Client: The target is a DUF1488 family protein from Rhizobium setariae: MEAHVRRLLNYEQHHTPVGSMVVRFYHSGDQIRCYVRQTLADETGDKIFPGEGLDPEVALRLAANRLQDHPDQPIYIELSEGIQWNPDWVEDTAT

The starting design is a 73-residue minibinder: PSEEERLFLYLVEVFKSPEGQEILHRILQAMDDPYNEIRRKIPPSKYSPETREFVRIYLLLNRVEQYLLKNQQ

Structure prediction before any mutation:
Amino acid sequence: MEAHVRRLLNYEQHHTPVGSMVVRFYHSGDQIRCYVRQTLADETGDKIFPGEGLDPEVALRLAANRLQDHPDQPIYIELSEGIQWNPDWVEDTAT
Amino acid sequence: PSEEERLFLYLVEVFKSPEGQEILHRILQAMDDPYNEIRRKIPPSKYSPETREFVRIYLLLNRVEQYLLKNQQ
């Protein structure tokens, strides 16, 4: 009874709810790297979770761990320019 | 290996079991908000000794978590 699939949604600057967990994918040289943040209403800055240059699969797992008490909350995906979603970043599929 | 690297490897061993990882995740959840208050409001040159140690431990535990997540099956 532990297997479940967390929803992944596209991040949209003006439509993503406050408090949302966001994984940003960006170019670091010839690699795609990630960091994880949680949005706040305050424009002074979102919460940042430490991890410079995370692998995509690690970042997604980190975001899920931080939401472990809220399994119904989605993770929002923010792809910087030129990055296309790769389904292999998410290995686990559950009902 | 440096003293910090030895501590890192020790913590990986302490937290690598499923029960250890749950404890690690709970510790980090409790530290996230205080860390982010510090990061946004206090320049590193003004950290008290207590704040500097808190930040050092938080960052080290995050490295442990990231390592364990990388090796998750």

Where do they meet?

Consultant: The binder's second and third helices face a target loop that includes Asp46, Lys47, Ile48 and Pro50, and a helix bearing Arg61, Leu62, Asn65 and Arg66. All structures and outcomes here are computed, so real binding may differ. Each trial is compared with the template, the best design so far.

Client: What does Arg39Lys do in the binder's second helix?

Consultant: It is predicted to be tolerated, with no gain, so the template stays. Arginine hydrogen-bonds to the target's Asp46 backbone and rests against Ile48, while lysine only grazes Ile48. That bond appears dispensable.

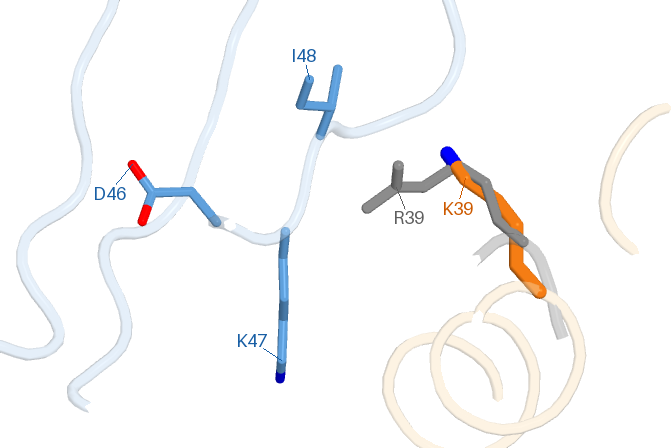
Arg39Lys near target Asp46, Lys47 and Ile48, with the old side chain gray, the new one orange and target residues blue. Dashes in these pictures mark polar contacts in a single prediction; the text counts only contacts that most of the models share.

Client: And Arg39His?

Consultant: The calculation is indifferent to it. Histidine makes no lasting target contact, and the binder also loses Tyr35's contact with target Pro50 and Asn36's bond to target Ile48, at no evident cost.

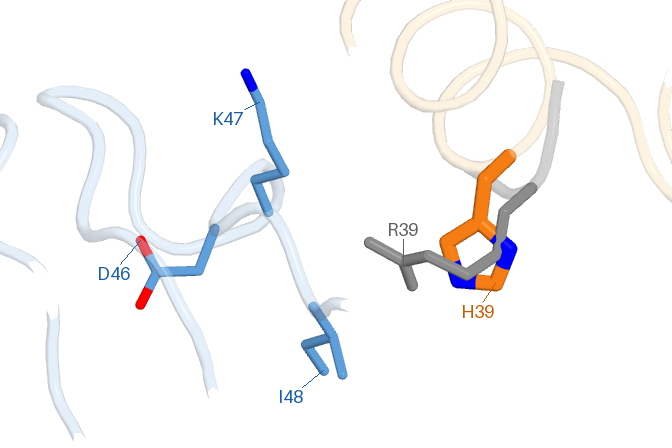
Arg39His beside target Asp46, Lys47 and Ile48.

Client: What about Asn36Gln, a turn earlier?

Consultant: It is predicted to strengthen binding and becomes the template. Both amides lie against the target's Lys47 and hydrogen-bond to its Ile48 backbone, so glutamine's extra length may simply let the helix sit better. Along that helix, binder His25 gains a hydrogen bond to target Gln68 while losing its packing on Asn65, and binder Gln29 gains one to target Asp69.

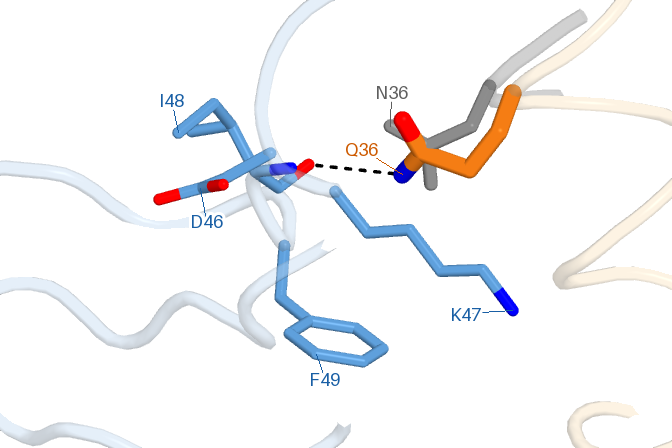
Asn36Gln with target Asp46, Lys47, Ile48 and Phe49.

Client: How does Asp33Gln/Glu65Gln fare?

Consultant: It is a large predicted loss. In the template, Asp33 forms a salt bridge with target Lys47, while Glu65, on the third helix, forms one with target Arg66 and hydrogen-bonds to target Asn65. With both charges removed, no reliable bound arrangement emerges. Charge pairing probably matters, though this trial cannot say which pair.

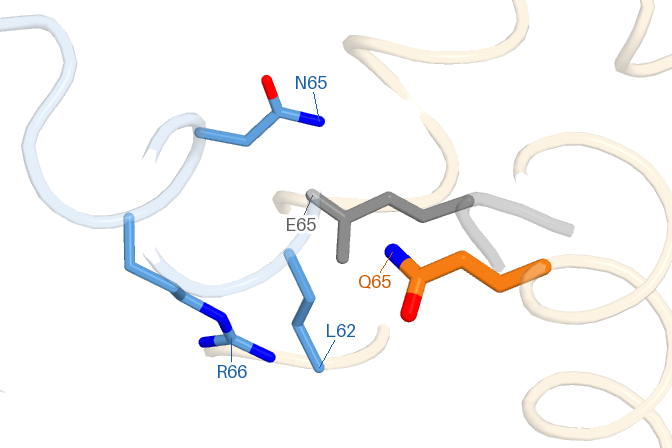
Glu65Gln with target Leu62, Asn65 and Arg66.

Client: And Thr51Ile, in the third helix?

Consultant: The prediction is essentially unchanged. Neither side chain keeps in touch with the target, although binder His25 loses its bond to target Gln68.

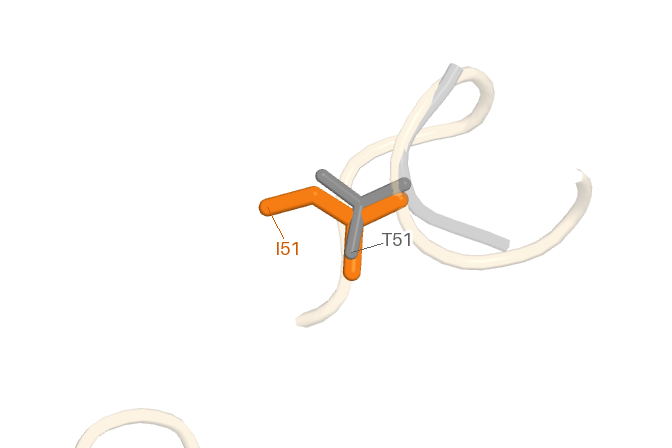
Thr51Ile, with no target residue close enough to draw.

Client: What happens with Arg40Asn?

Consultant: That is predicted to be neutral. Arginine reaches from the second helix to hydrogen-bond with the target's Gly45 backbone, and the shorter asparagine makes no stable contact. This bond, too, seems to contribute little.

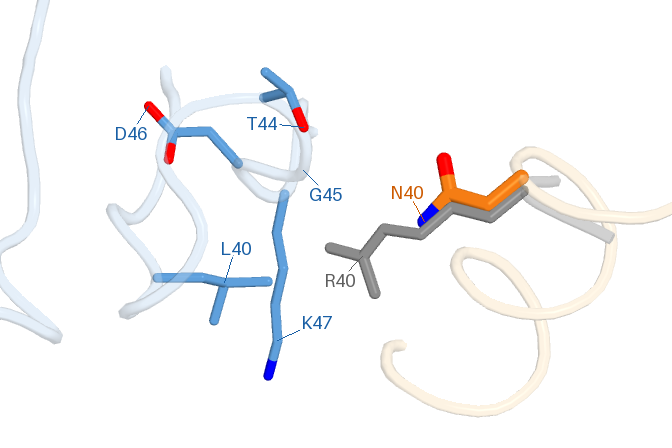
Arg40Asn near target Leu40, Thr44, Gly45, Asp46 and Lys47.

Client: How about Glu65Val/Lys70Phe?

Consultant: The calculation strongly disfavors it. Valine merely brushes target Leu62 and Asn65, giving up glutamate's hydrogen bond and its salt bridge to target Arg66. Phenylalanine lies against target Val58 as lysine does, but cannot pair with target Asp55. Either loss could be responsible.

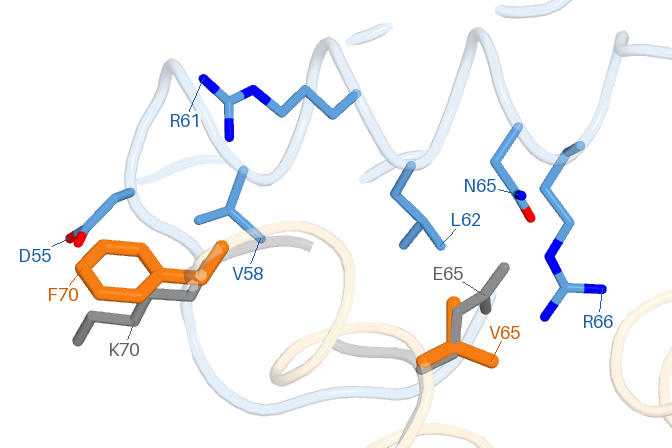
Glu65Val/Lys70Phe with target Asp55, Val58, Arg61, Leu62, Asn65 and Arg66.

Client: And Gln66Lys, also in the third helix?

Consultant: It is predicted to bind worse. Lysine keeps glutamine's hydrogen bond to the target's Pro50 backbone and its contact with Leu54, and adds contact with Gly51. Those contacts do not explain the loss, but a charge may be costly in such nonpolar surroundings.

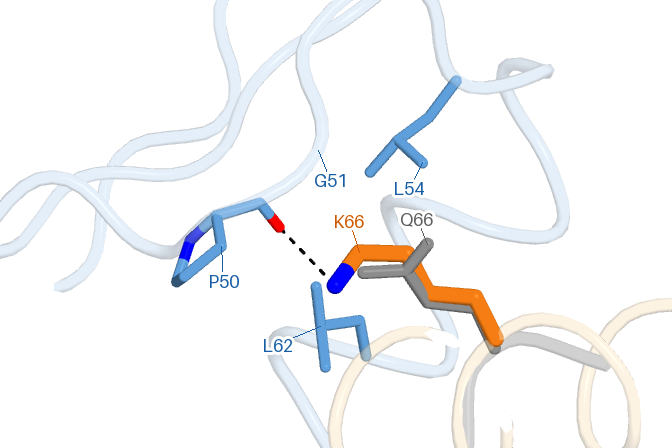
Gln66Lys among target Pro50, Gly51, Leu54 and Leu62.

Client: What does Tyr58Phe do?

Consultant: It is predicted to be tolerated, without improving on the template. Either ring sits against target Pro50, so the hydroxyl seems unnecessary in this design. Binder Asp32 switches its salt bridge from target Arg66 to Lys47.

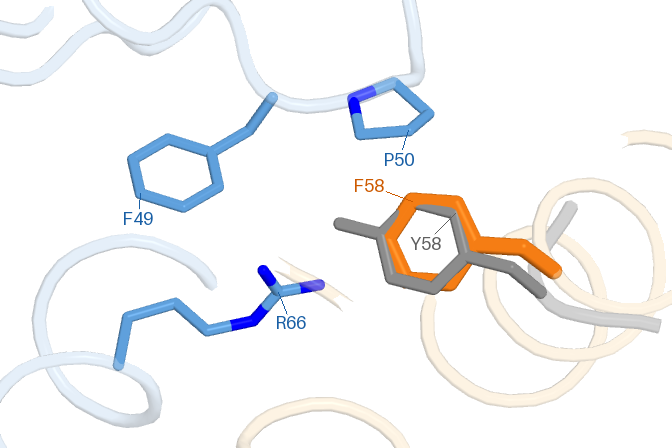
Tyr58Phe beside target Phe49, Pro50 and Arg66.

Client: And Gln29Ser, in the second helix?

Consultant: Predicted binding stays about level. Glutamine's hydrogen bond to target Asp69 disappears with the short serine, which suggests that the interface does not depend on it.

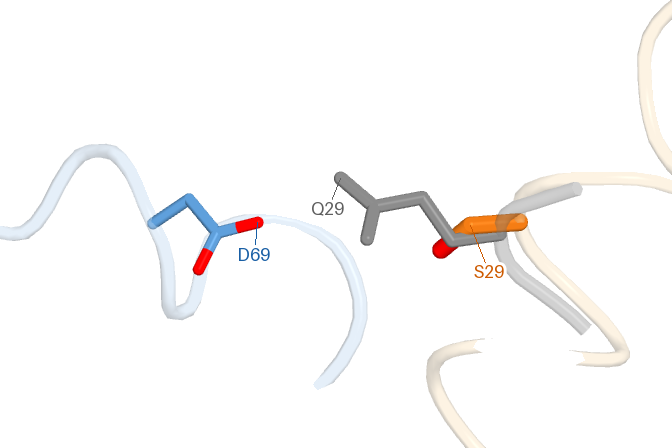
Gln29Ser near target Asp69.

Client: What about Arg39Tyr?

Consultant: It is predicted to weaken binding. Tyrosine gives up arginine's contacts with target Asp46 and Ile48, but so does histidine without penalty, so their loss is not a sufficient explanation. The larger ring may fit poorly beside the loop.

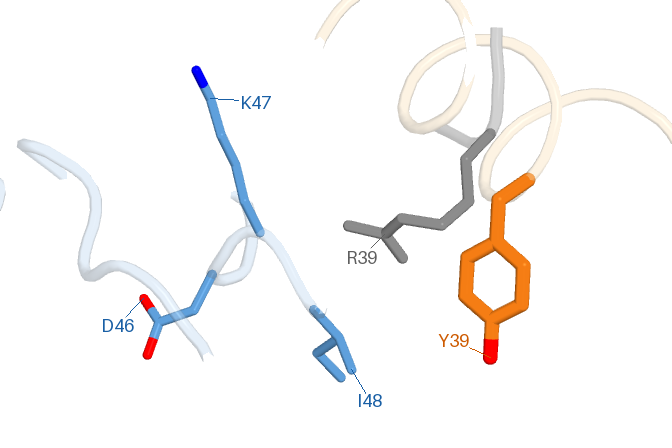
Arg39Tyr beside target Asp46, Lys47 and Ile48.

Client: How does Glu65Lys fare?

Consultant: It is predicted to be severely damaging, and the binder finds no convincing placement. A positive side chain replaces the acid that pairs with target Arg66 and bonds to target Asn65, so repulsion is plausible. Together with the variants carrying glutamine or valine here, this points to a need for negative charge.

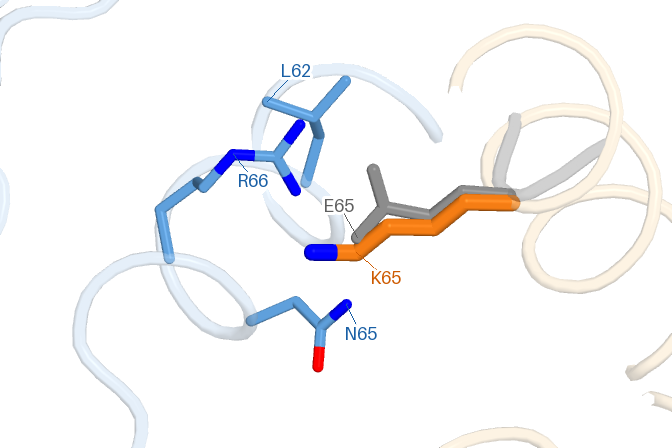
Glu65Lys laid onto the template's pose, with target Leu62, Asn65 and Arg66.

Client: And Leu59Ile/Leu69Phe, both in the third helix?

Consultant: The pair is disfavored by the calculation. Isoleucine, which branches nearer the backbone, loses leucine's contact with target Pro50. Phenylalanine keeps position 69's backbone hydrogen bond to target Arg61 and its packing on Arg61 and Leu62, and also reaches Asn65. The lost proline contact may be the cost, but neither mutation is tested alone.

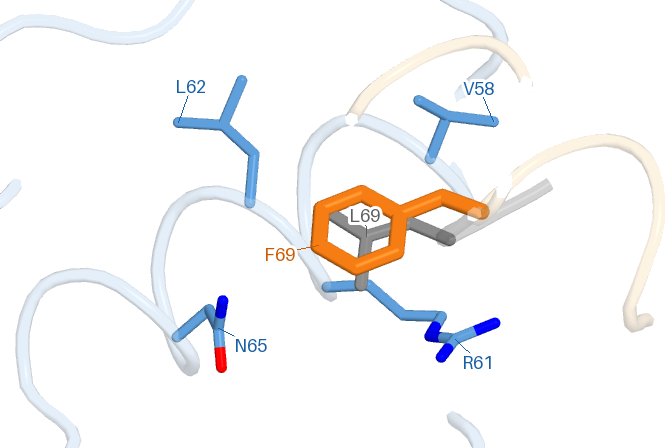
Leu69Phe with target Val58, Arg61, Leu62 and Asn65.

Client: What about Glu22Gln/Gln66Ile?

Consultant: This is a predicted gain and becomes the template. On the second helix, Gln22 hydrogen-bonds to target Gln68, which glutamate hardly reaches. Ile66 gives up the bond to the target's Pro50 backbone but stays against Leu54, and binder Lys70 loses its salt bridge to target Asp55. A nonpolar side chain beside Leu54 makes chemical sense, especially given the lysine result, but the credit cannot be divided.

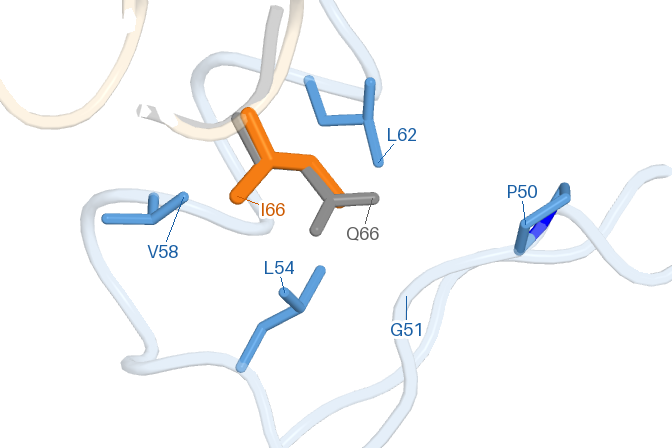
Gln66Ile among target Pro50, Gly51, Leu54, Val58 and Leu62.

Client: And Asn62Ser, in the third helix?

Consultant: It is predicted to be advantageous and is carried into the template. Serine still touches target Pro50 but drops asparagine's hydrogen bond to target Arg66. That arginine now bonds to binder Tyr58 and meets binder Leu28, while binder Asp32 leaves it for target Lys47. Binder Arg26 also loses its salt bridge to target Asp69. The smaller side chain may give Arg66 room to settle more favorably.

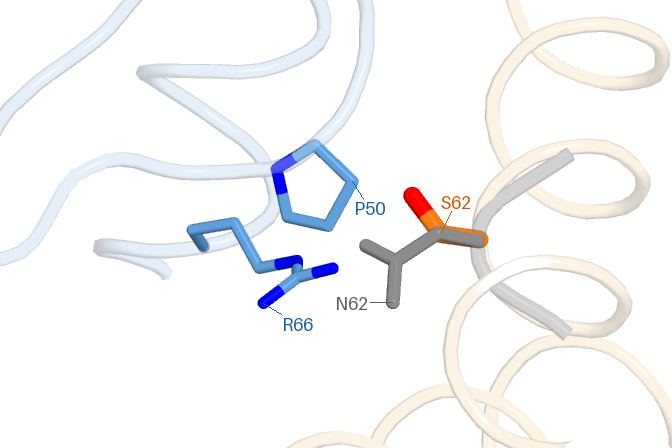
Asn62Ser with target Pro50 and Arg66.

Client: What does Gln36Asn/Ser62Asn do?

Consultant: It is predicted to bind far worse. Asn36 makes the same loop contacts as glutamine. Asn62 regains its bond to target Arg66, and binder Asp32 returns to that arginine, while binder Tyr58 loses its bond to it and binder Glu65 its packing against it. The result agrees with the separate gains from Gln36 and Ser62, and suggests that restoring a hydrogen bond need not improve the fit.

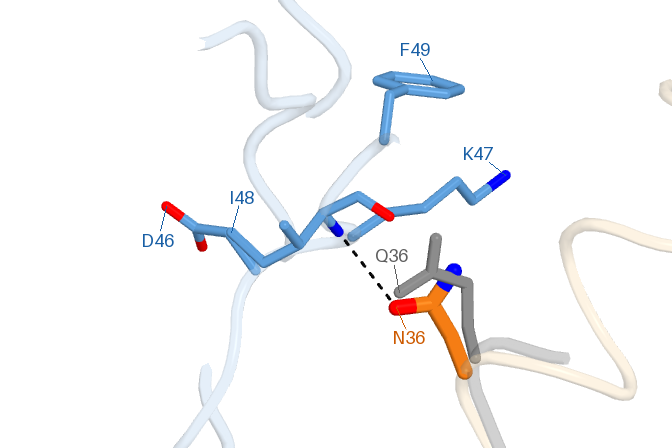
Gln36Asn with target Asp46, Lys47, Ile48 and Phe49.

Client: Which design is best overall?

Consultant: The one carrying Glu22Gln/Asn36Gln/Asn62Ser/Gln66Ile, which is predicted to bind far better than the start, with a confidently modelled interface: PSEEERLFLYLVEVFKSPEGQQILHRILQAMDDPYQEIRRKIPPSKYSPETREFVRIYLLLSRVEIYLLKNQQ

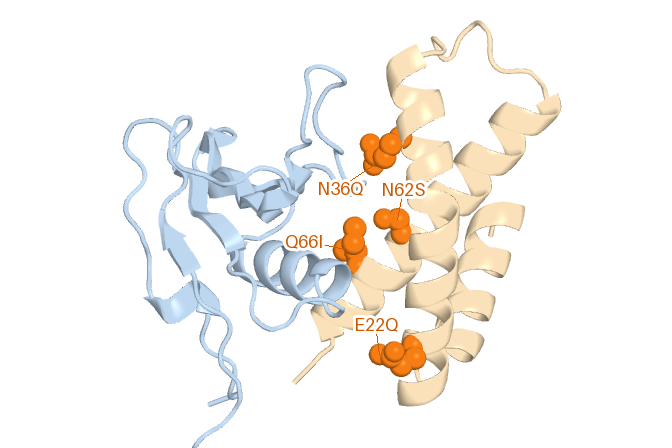
The final complex, with the target pale blue, the binder pale orange and side chains that differ from the start as orange spheres.

Client: So what does this target want from a binder?

Consultant: Most clearly, the predictions favor glutamate at binder position 65, facing target Arg66 and Asn65. They prefer a small serine at 62, beside target Pro50 and Arg66, and glutamine at 36, against the target's Lys47 and Ile48. Isoleucine at 66 and glutamine at 22 are favored as a pair.

In the final model, binder Tyr35, Tyr58 and Leu59 cover target Pro50, binder Leu69 lies on the target helix, and binder Asp32 and Asp33 pair with target Lys47. Keeping these is prudent, though their individual contributions are unresolved. Binder positions 29, 40 and 51 accept the substitutions tried, as does 58 before Ser62 is introduced.

The predictions argue against lysine at 65 or 66, tyrosine at 39 and the Leu59Ile/Leu69Phe pair, and every variant that removes the acid at 65 is strongly disfavored.